The target was the REP element-mobilizing transposase RayT from Pseudomonadota.

Target sequence: MPNITSRMTAMRYRRAHVSGGTFFFTVNLDDRSSGLLVEHIDALRHAVRAVKQRHAFQIDAWVVLPDHMHAVWTLPPGDADFSTRWMLIKAGFSRAIG

Starting minibinder sequence: MSQEELSEEVNRQLKGLSEEKRRRVAEILAEALEKIAEKAGKEAVFIKEGSGLLKNLSAYKLKGISAEEIAEIFEEAFEKIEKEIEEEQ

All structures and binding effects described here were predicted by computation, and none was measured.

## Candidate 1

The binder mutations E43M+F46W+E82D weakened the modelled interaction. In the starting design, binder E43 had rested against target P66, binder F46 against target A61 and V63, and binder E82 had formed a salt bridge with target R7. The candidate could not be placed reliably on the target. A bulkier ring or a shorter acid might have fitted less well, but neither was tested alone.

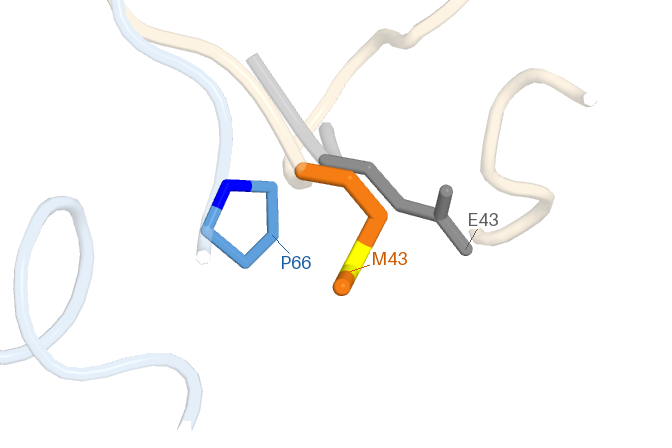
E43M beside target P66, with the old side chain in gray, the new one in orange and the target in blue. Only one of the repeated predictions is pictured each time, with dashes for its possible hydrogen bonds; the text goes by what most predictions agree on, which may be fewer bonds.

## Candidate 2

With E19Q+E43I, the design was a far poorer predicted binder than its parent sequence, still the starting design. Binder E19 had made no lasting contact, so suspicion fell on the loop position facing target P66, where a hydrophobic residue again replaced glutamate. Without a dependable model of the new complex, this remained an inference.

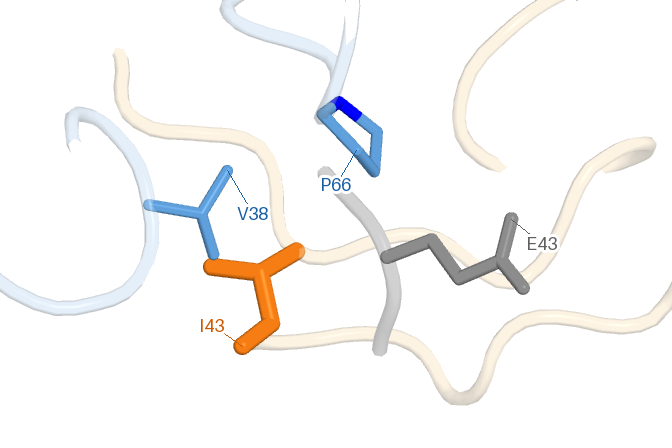
E43I, overlaid on the parent pose, with target V38 and P66.

## Candidate 3

S7A+L14N was predicted to be deleterious. Binder S7 had touched target F24 and hydrogen-bonded to the backbone of target T26, while binder L14 had leaned on target T22. No clear binding mode emerged, but alanine lacks the hydroxyl for that bond and asparagine is a polar substitute for leucine, so either mutation could have loosened the first helix.

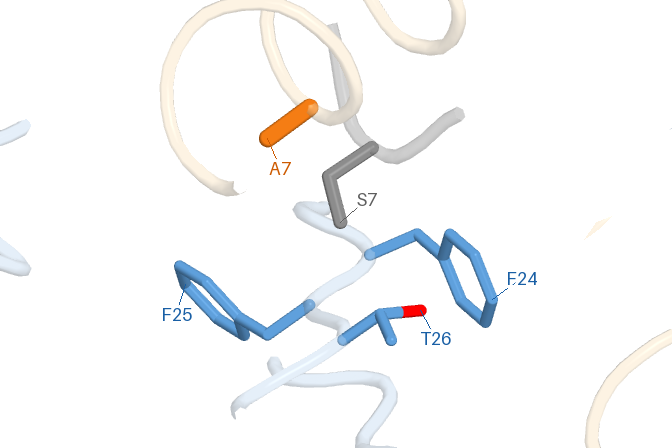
S7A, overlaid on the parent pose, with target F24, F25 and T26.

## Candidate 4

The modelled interaction became weaker with A30G+E82R+E86S, and the binder's placement was uncertain. Reversing the charge of binder E82 would have turned its salt bridge with target R7 into a repulsion. Binder A30 had only grazed target D60 and A61, although glycine there might have destabilized the second helix. Binder E86 had no regular partner to lose.

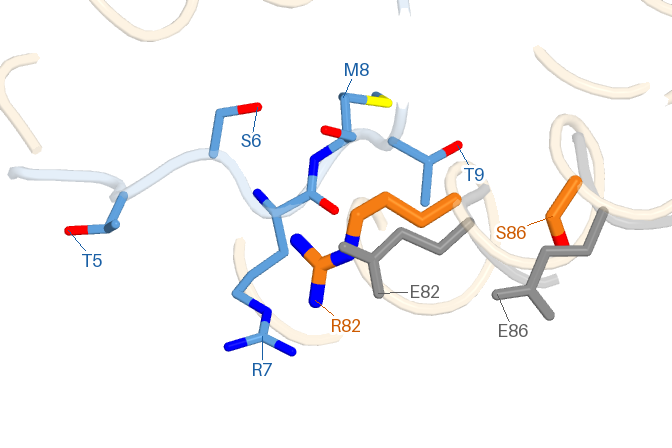
E82R and E86S, overlaid on the parent pose, with target residues T5 to T9.

## Candidate 5

Q3K+A26M gave a poorer predicted binder. Binder Q3 had lain against target T26, and binder A26 had just reached target T22 and V72. The new contacts could not be established. A positive charge at the first site or crowding at the second may have been responsible, and the starting design remained the parent sequence.

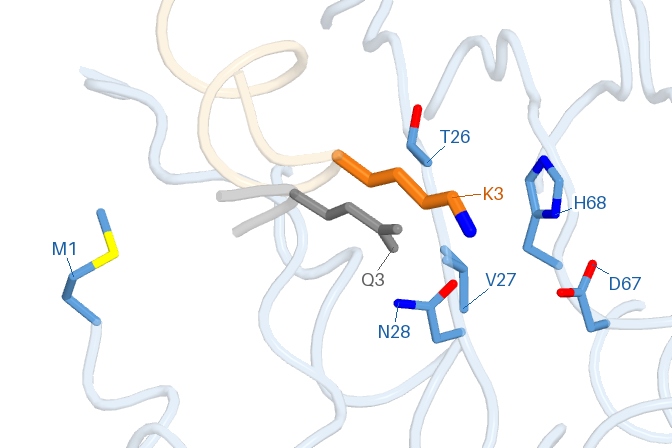
Q3K with nearby target residues, including T26, N28, D67 and H68.

## Candidate 6

Q3M+Y60D strengthened the modelled interaction. Binder M3 met target T26, as the glutamine had, and its nonpolar chain may have better suited the threonine methyl group. Binder position 60 made no persistent contact before or after. The binder also shifted, bringing its L54 against target R45, so the gain could not be assigned to one mutation. Both were carried forward in the new parent sequence.

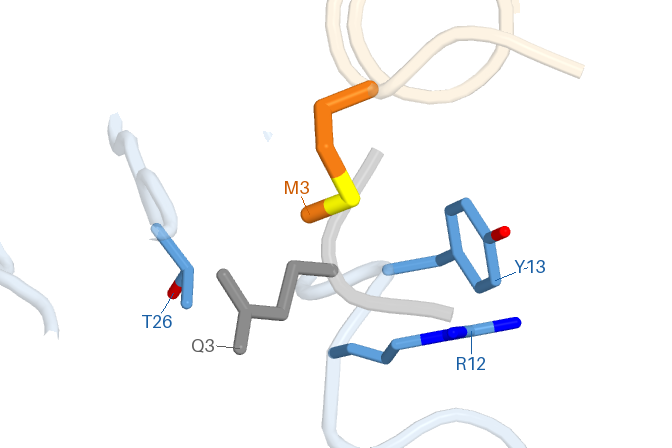
Q3M with target R12, Y13 and T26, the old binder overlaid on the new pose.

## Candidate 7

Against the new parent sequence, S2V+L33M+F74Y was predicted to be deleterious. Binder M33 kept the leucine's contacts with target A61, V63, H70 and A71 and added F24. Binder Y74 still met target F24 and H70, and binder position 2 stayed unengaged. In a shifted pose, binder A26 and L53 also reached target D60 and R45, respectively. These added contacts did not explain the loss, though burying a hydroxyl or ordering a flexible methionine might have carried a cost.

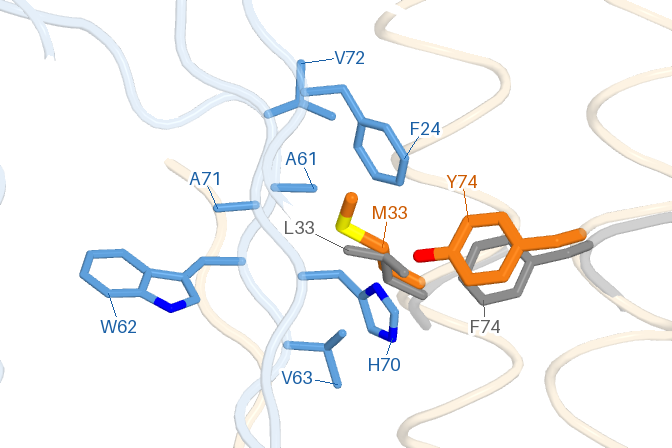
L33M and F74Y with target residues including F24, A61, V63 and H70.

## Candidate 8

K21R+G50D was predicted to be essentially neutral. Neither binder position engaged the target consistently, before or after mutation, which fitted the outcome. The pose moved and binder R22 lost its packing against target T22, with no evident net penalty. The parent sequence was kept.

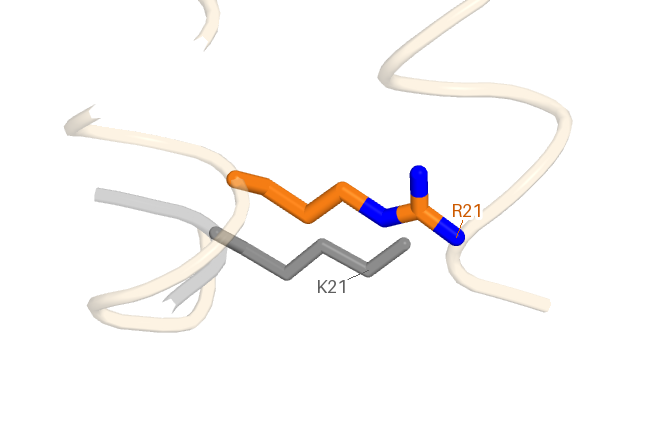
K21R, with no target residue near enough to be drawn.

## Candidate 9

L6K+G50D+L57I produced a better predicted binder. None of these positions held a stable target contact in the parent sequence or the candidate, so the effect was presumably indirect. Binder M3 gained target F24, and binder E4 settled against target T26 and hydrogen-bonded to N28. Packing was lost between binder R22 and target T22, and between binder V45 and target V38. G50D had already appeared in a neutral pair, hinting at the other mutations without isolating either. All three entered the parent sequence.

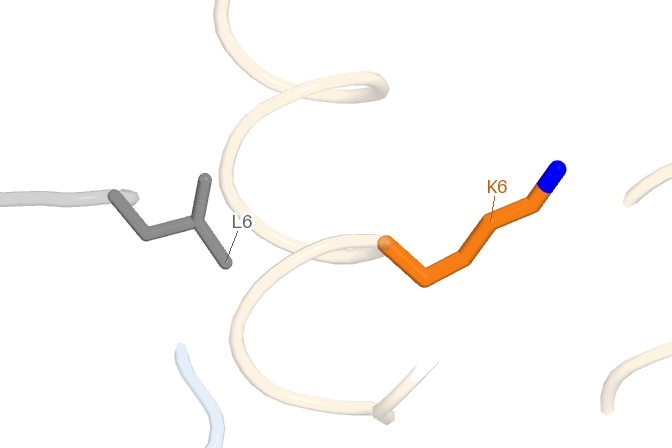
L6K, with the old binder overlaid on the new pose and no target residue close enough to show.

## Candidate 10

The modelled interaction became much weaker with L29Y+E49D. Binder D49 preserved the salt bridge to target K52 and the hydrogen bonds to the backbone of target I59, and binder Y29 still met target F24 and V72. However, the pose shifted: binder L14 and V25 gained target F24, while binder M3 and S7 lost it, and M3 also left target T26. The larger ring may have displaced the first helix, although the shorter acid could also have contributed.

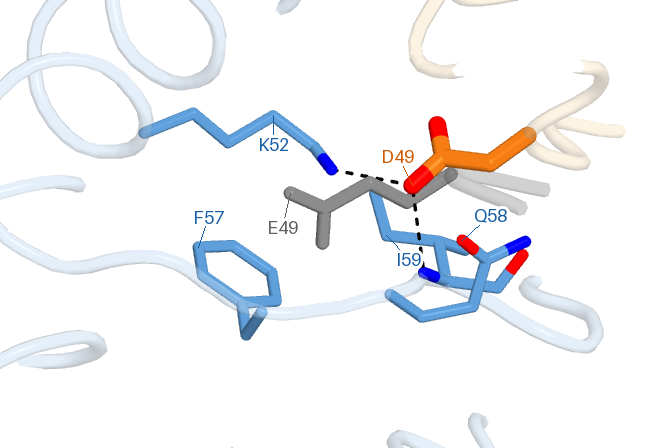
E49D with target K52, F57, Q58 and I59.

## Candidate 11

E4D+L14I+V45K made the design a poorer predicted binder. Binder D4 kept the hydrogen bond to target N28 but no longer lay against T26, and binder S7 lost both target F25 and its bond to the T26 backbone. Binder I14 retained target T22, while binder K45 kept target I41 and the backbone pairing with V64 and added V38. Binder K15 also reached target V18. The losses around target T26 plausibly outweighed these gains.

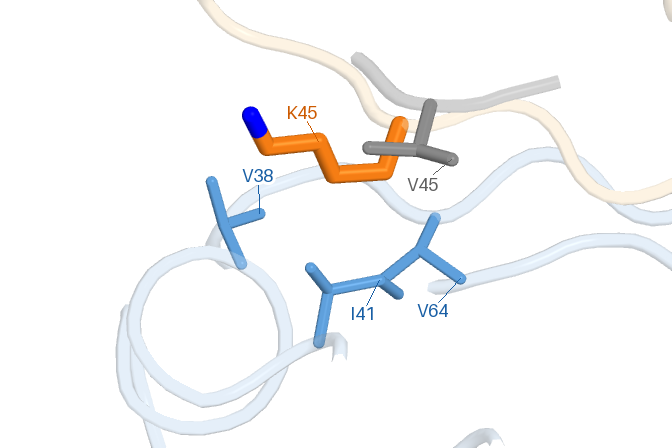
V45K with target V38, I41 and V64.

## Candidate 12

S7I+A26R+L29N was predicted to be strongly deleterious, and no trustworthy pose was found. In the parent sequence, binder S7 had hydrogen-bonded to both the backbone and side chain of target T26, which an isoleucine side chain cannot do. Binder L29 had covered target F24 and V72, a nonpolar surface ill suited to asparagine. Arginine in place of the small binder A26 might have added crowding nearby.

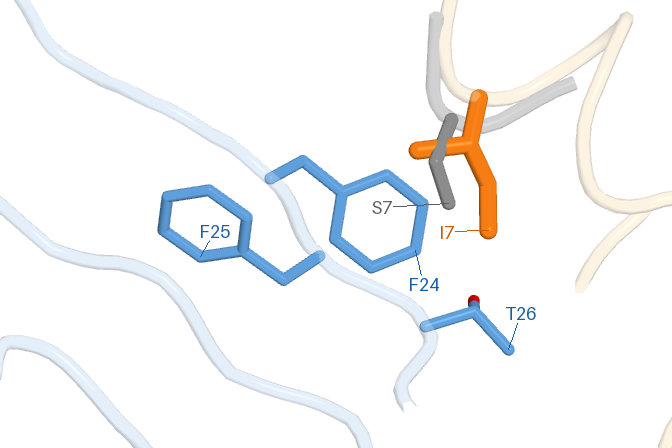
S7I, overlaid on the parent pose, with target F24, F25 and T26.

## Candidate 13

A far poorer predicted binder resulted from N11L+A44E+L54K. Binder N11 had lain against target F23 and F24 and hydrogen-bonded to the F24 backbone. The candidate adopted a different pose, with its L11 on target I41 and V64. Binder position 54 lost target R45, and position 44 lost its glancing contacts with target V38 and V63 to L65. The asparagine's bond may have helped fix the binder's orientation, though its role was not isolated.

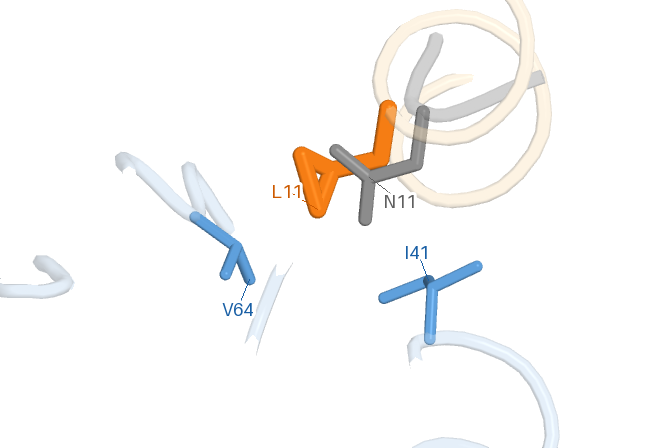
N11L with target I41 and V64, the old binder overlaid on the new pose.

## Candidate 14

S7A+A44V greatly weakened the modelled interaction and left the binding geometry unresolved. As in candidate 3, alanine removed the binder hydroxyl that had bonded to target T26. Binder A44 had only skimmed target V38 and V63 to L65, and a branched side chain may have been awkward in that loop. The repeated losses pointed toward the serine, but it was always mutated in company.

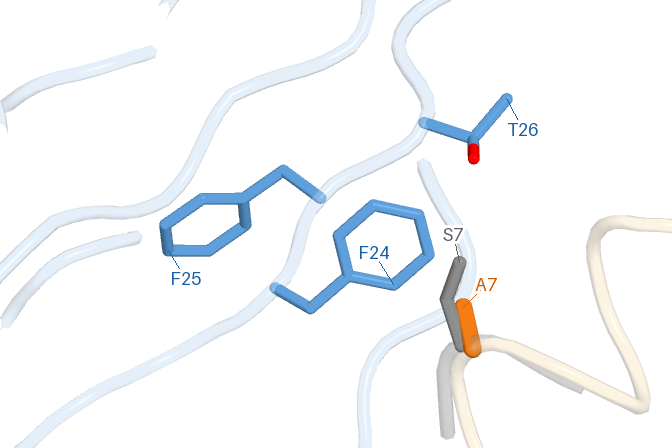
S7A with target F24, F25 and T26.

## Candidate 15

The combination R22V+L29G+I47V was predicted to be highly deleterious. Binder G29 scarcely reached target F24 and V72. Binder L14, V25 and I81 gained target F24, but binder M3 and F74 lost it, and binder S7 lost its bond to the target T26 backbone. Binder V47 kept its backbone pairing with target W62 and added packing there, while binder position 22 remained marginal. Removal of the leucine from the hydrophobic cluster was therefore the likeliest cause.

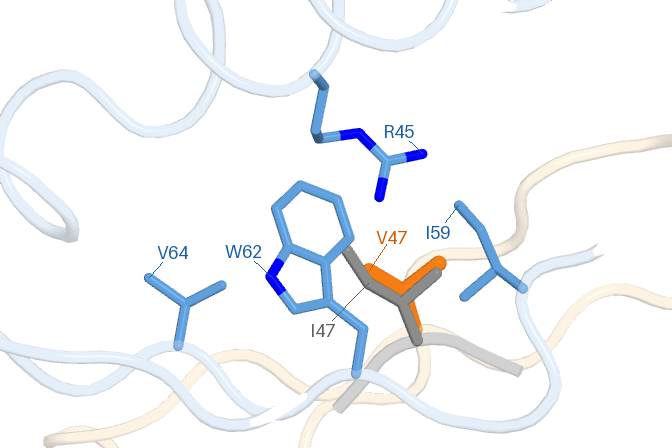
I47V with target R45, I59, W62 and V64.

## Candidate 16

With L29A+K48Y, the candidate was a much poorer predicted binder and could not be positioned with confidence. Alanine was probably too short to cover target F24 and V72 as binder L29 had. Binder K48 had only brushed target I59 and D60, and the effect of tyrosine there could not be separated.

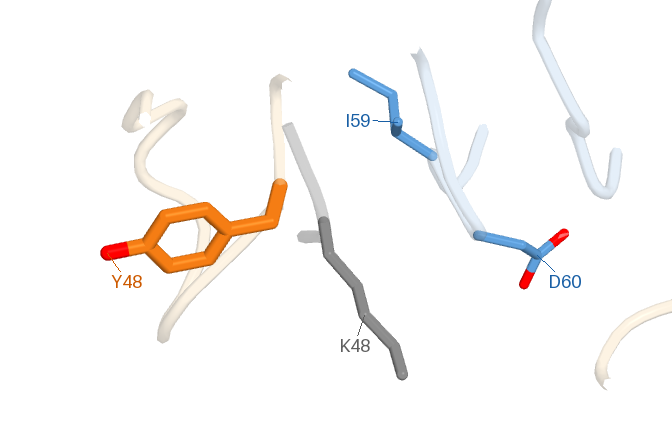
K48Y, overlaid on the parent pose, with target I59 and D60.

## Candidate 17

L14T+L29Y+A40M left the modelled interaction far weaker. Binder T14 made only faint contact with target T22 and F24, whereas binder M40 packed more fully against target L65. Binder Y29 again met target F24 and V72, and binder V25 gained F24, but binder M3, F74 and F78 all lost that ring. As in candidate 10, tyrosine seemed to keep its own contacts at the expense of its neighbours'.

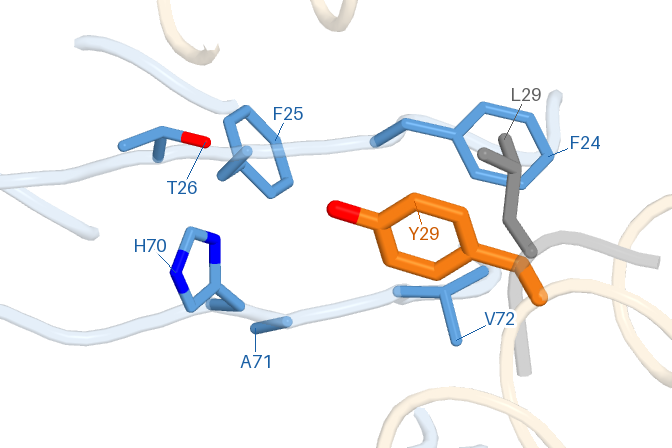
L29Y with target residues including F24, H70 and V72.

## What the target favored

The best design was candidate 9, which carried Q3M+L6K+G50D+L57I+Y60D. It was a far better predicted binder than the starting design, and its interface was modelled with confidence.

Final sequence: MSMEEKSEEVNRQLKGLSEEKRRRVAEILAEALEKIAEKAGKEAVFIKEDSGLLKNISADKLKGISAEEIAEIFEEAFEKIEKEIEEEQ

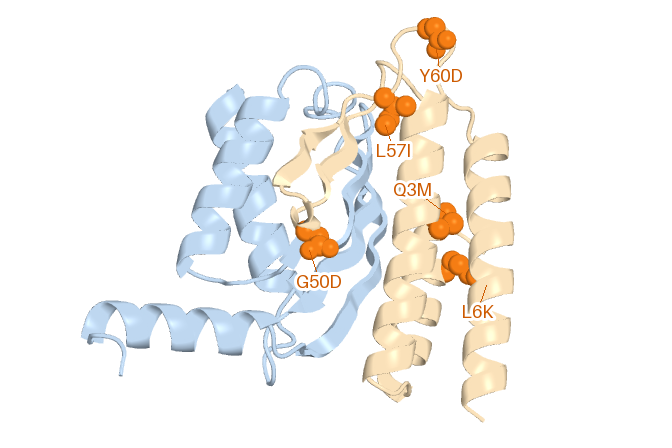
The final complex, with the target in pale blue, the binder in pale orange and side chains that differ from the start as orange spheres.

The predictions favored a closely fitted nonpolar cluster around target F24, supplied by binder M3, V10, L29, F74 and F78. Binder L33 extended it over target A61, V63, H70 and A71, while binder L14 and I36 covered target T22 and L65, respectively. Leucine appeared especially well matched at binder position 29, since every candidate with a smaller, polar or aromatic replacement fared far worse, although each carried other mutations.

Polar contacts appeared to set the register. The predictions favored a small hydroxyl at binder position 7 for target T26, an amide at 11 for the target F24 backbone, and glutamate at 4 for target T26 and N28. Binder V45, I47 and E49 paired through their backbones with target V64, W62 and I59. They were supported by the ring of binder F46 on target A61 to V63, the acid of binder E49 beside target K52, and binder L54 on target R45.

The changes to avoid, by these predictions, were removing the hydrogen-bonding side chains of the first helix, resizing residues in the nonpolar cluster and, less certainly, making binder position 43 hydrophobic. Extra contacts alone did not ensure a stronger modelled interaction. Both gains came from candidates that left the central residues intact and changed positions at the edge of the interface or outside it.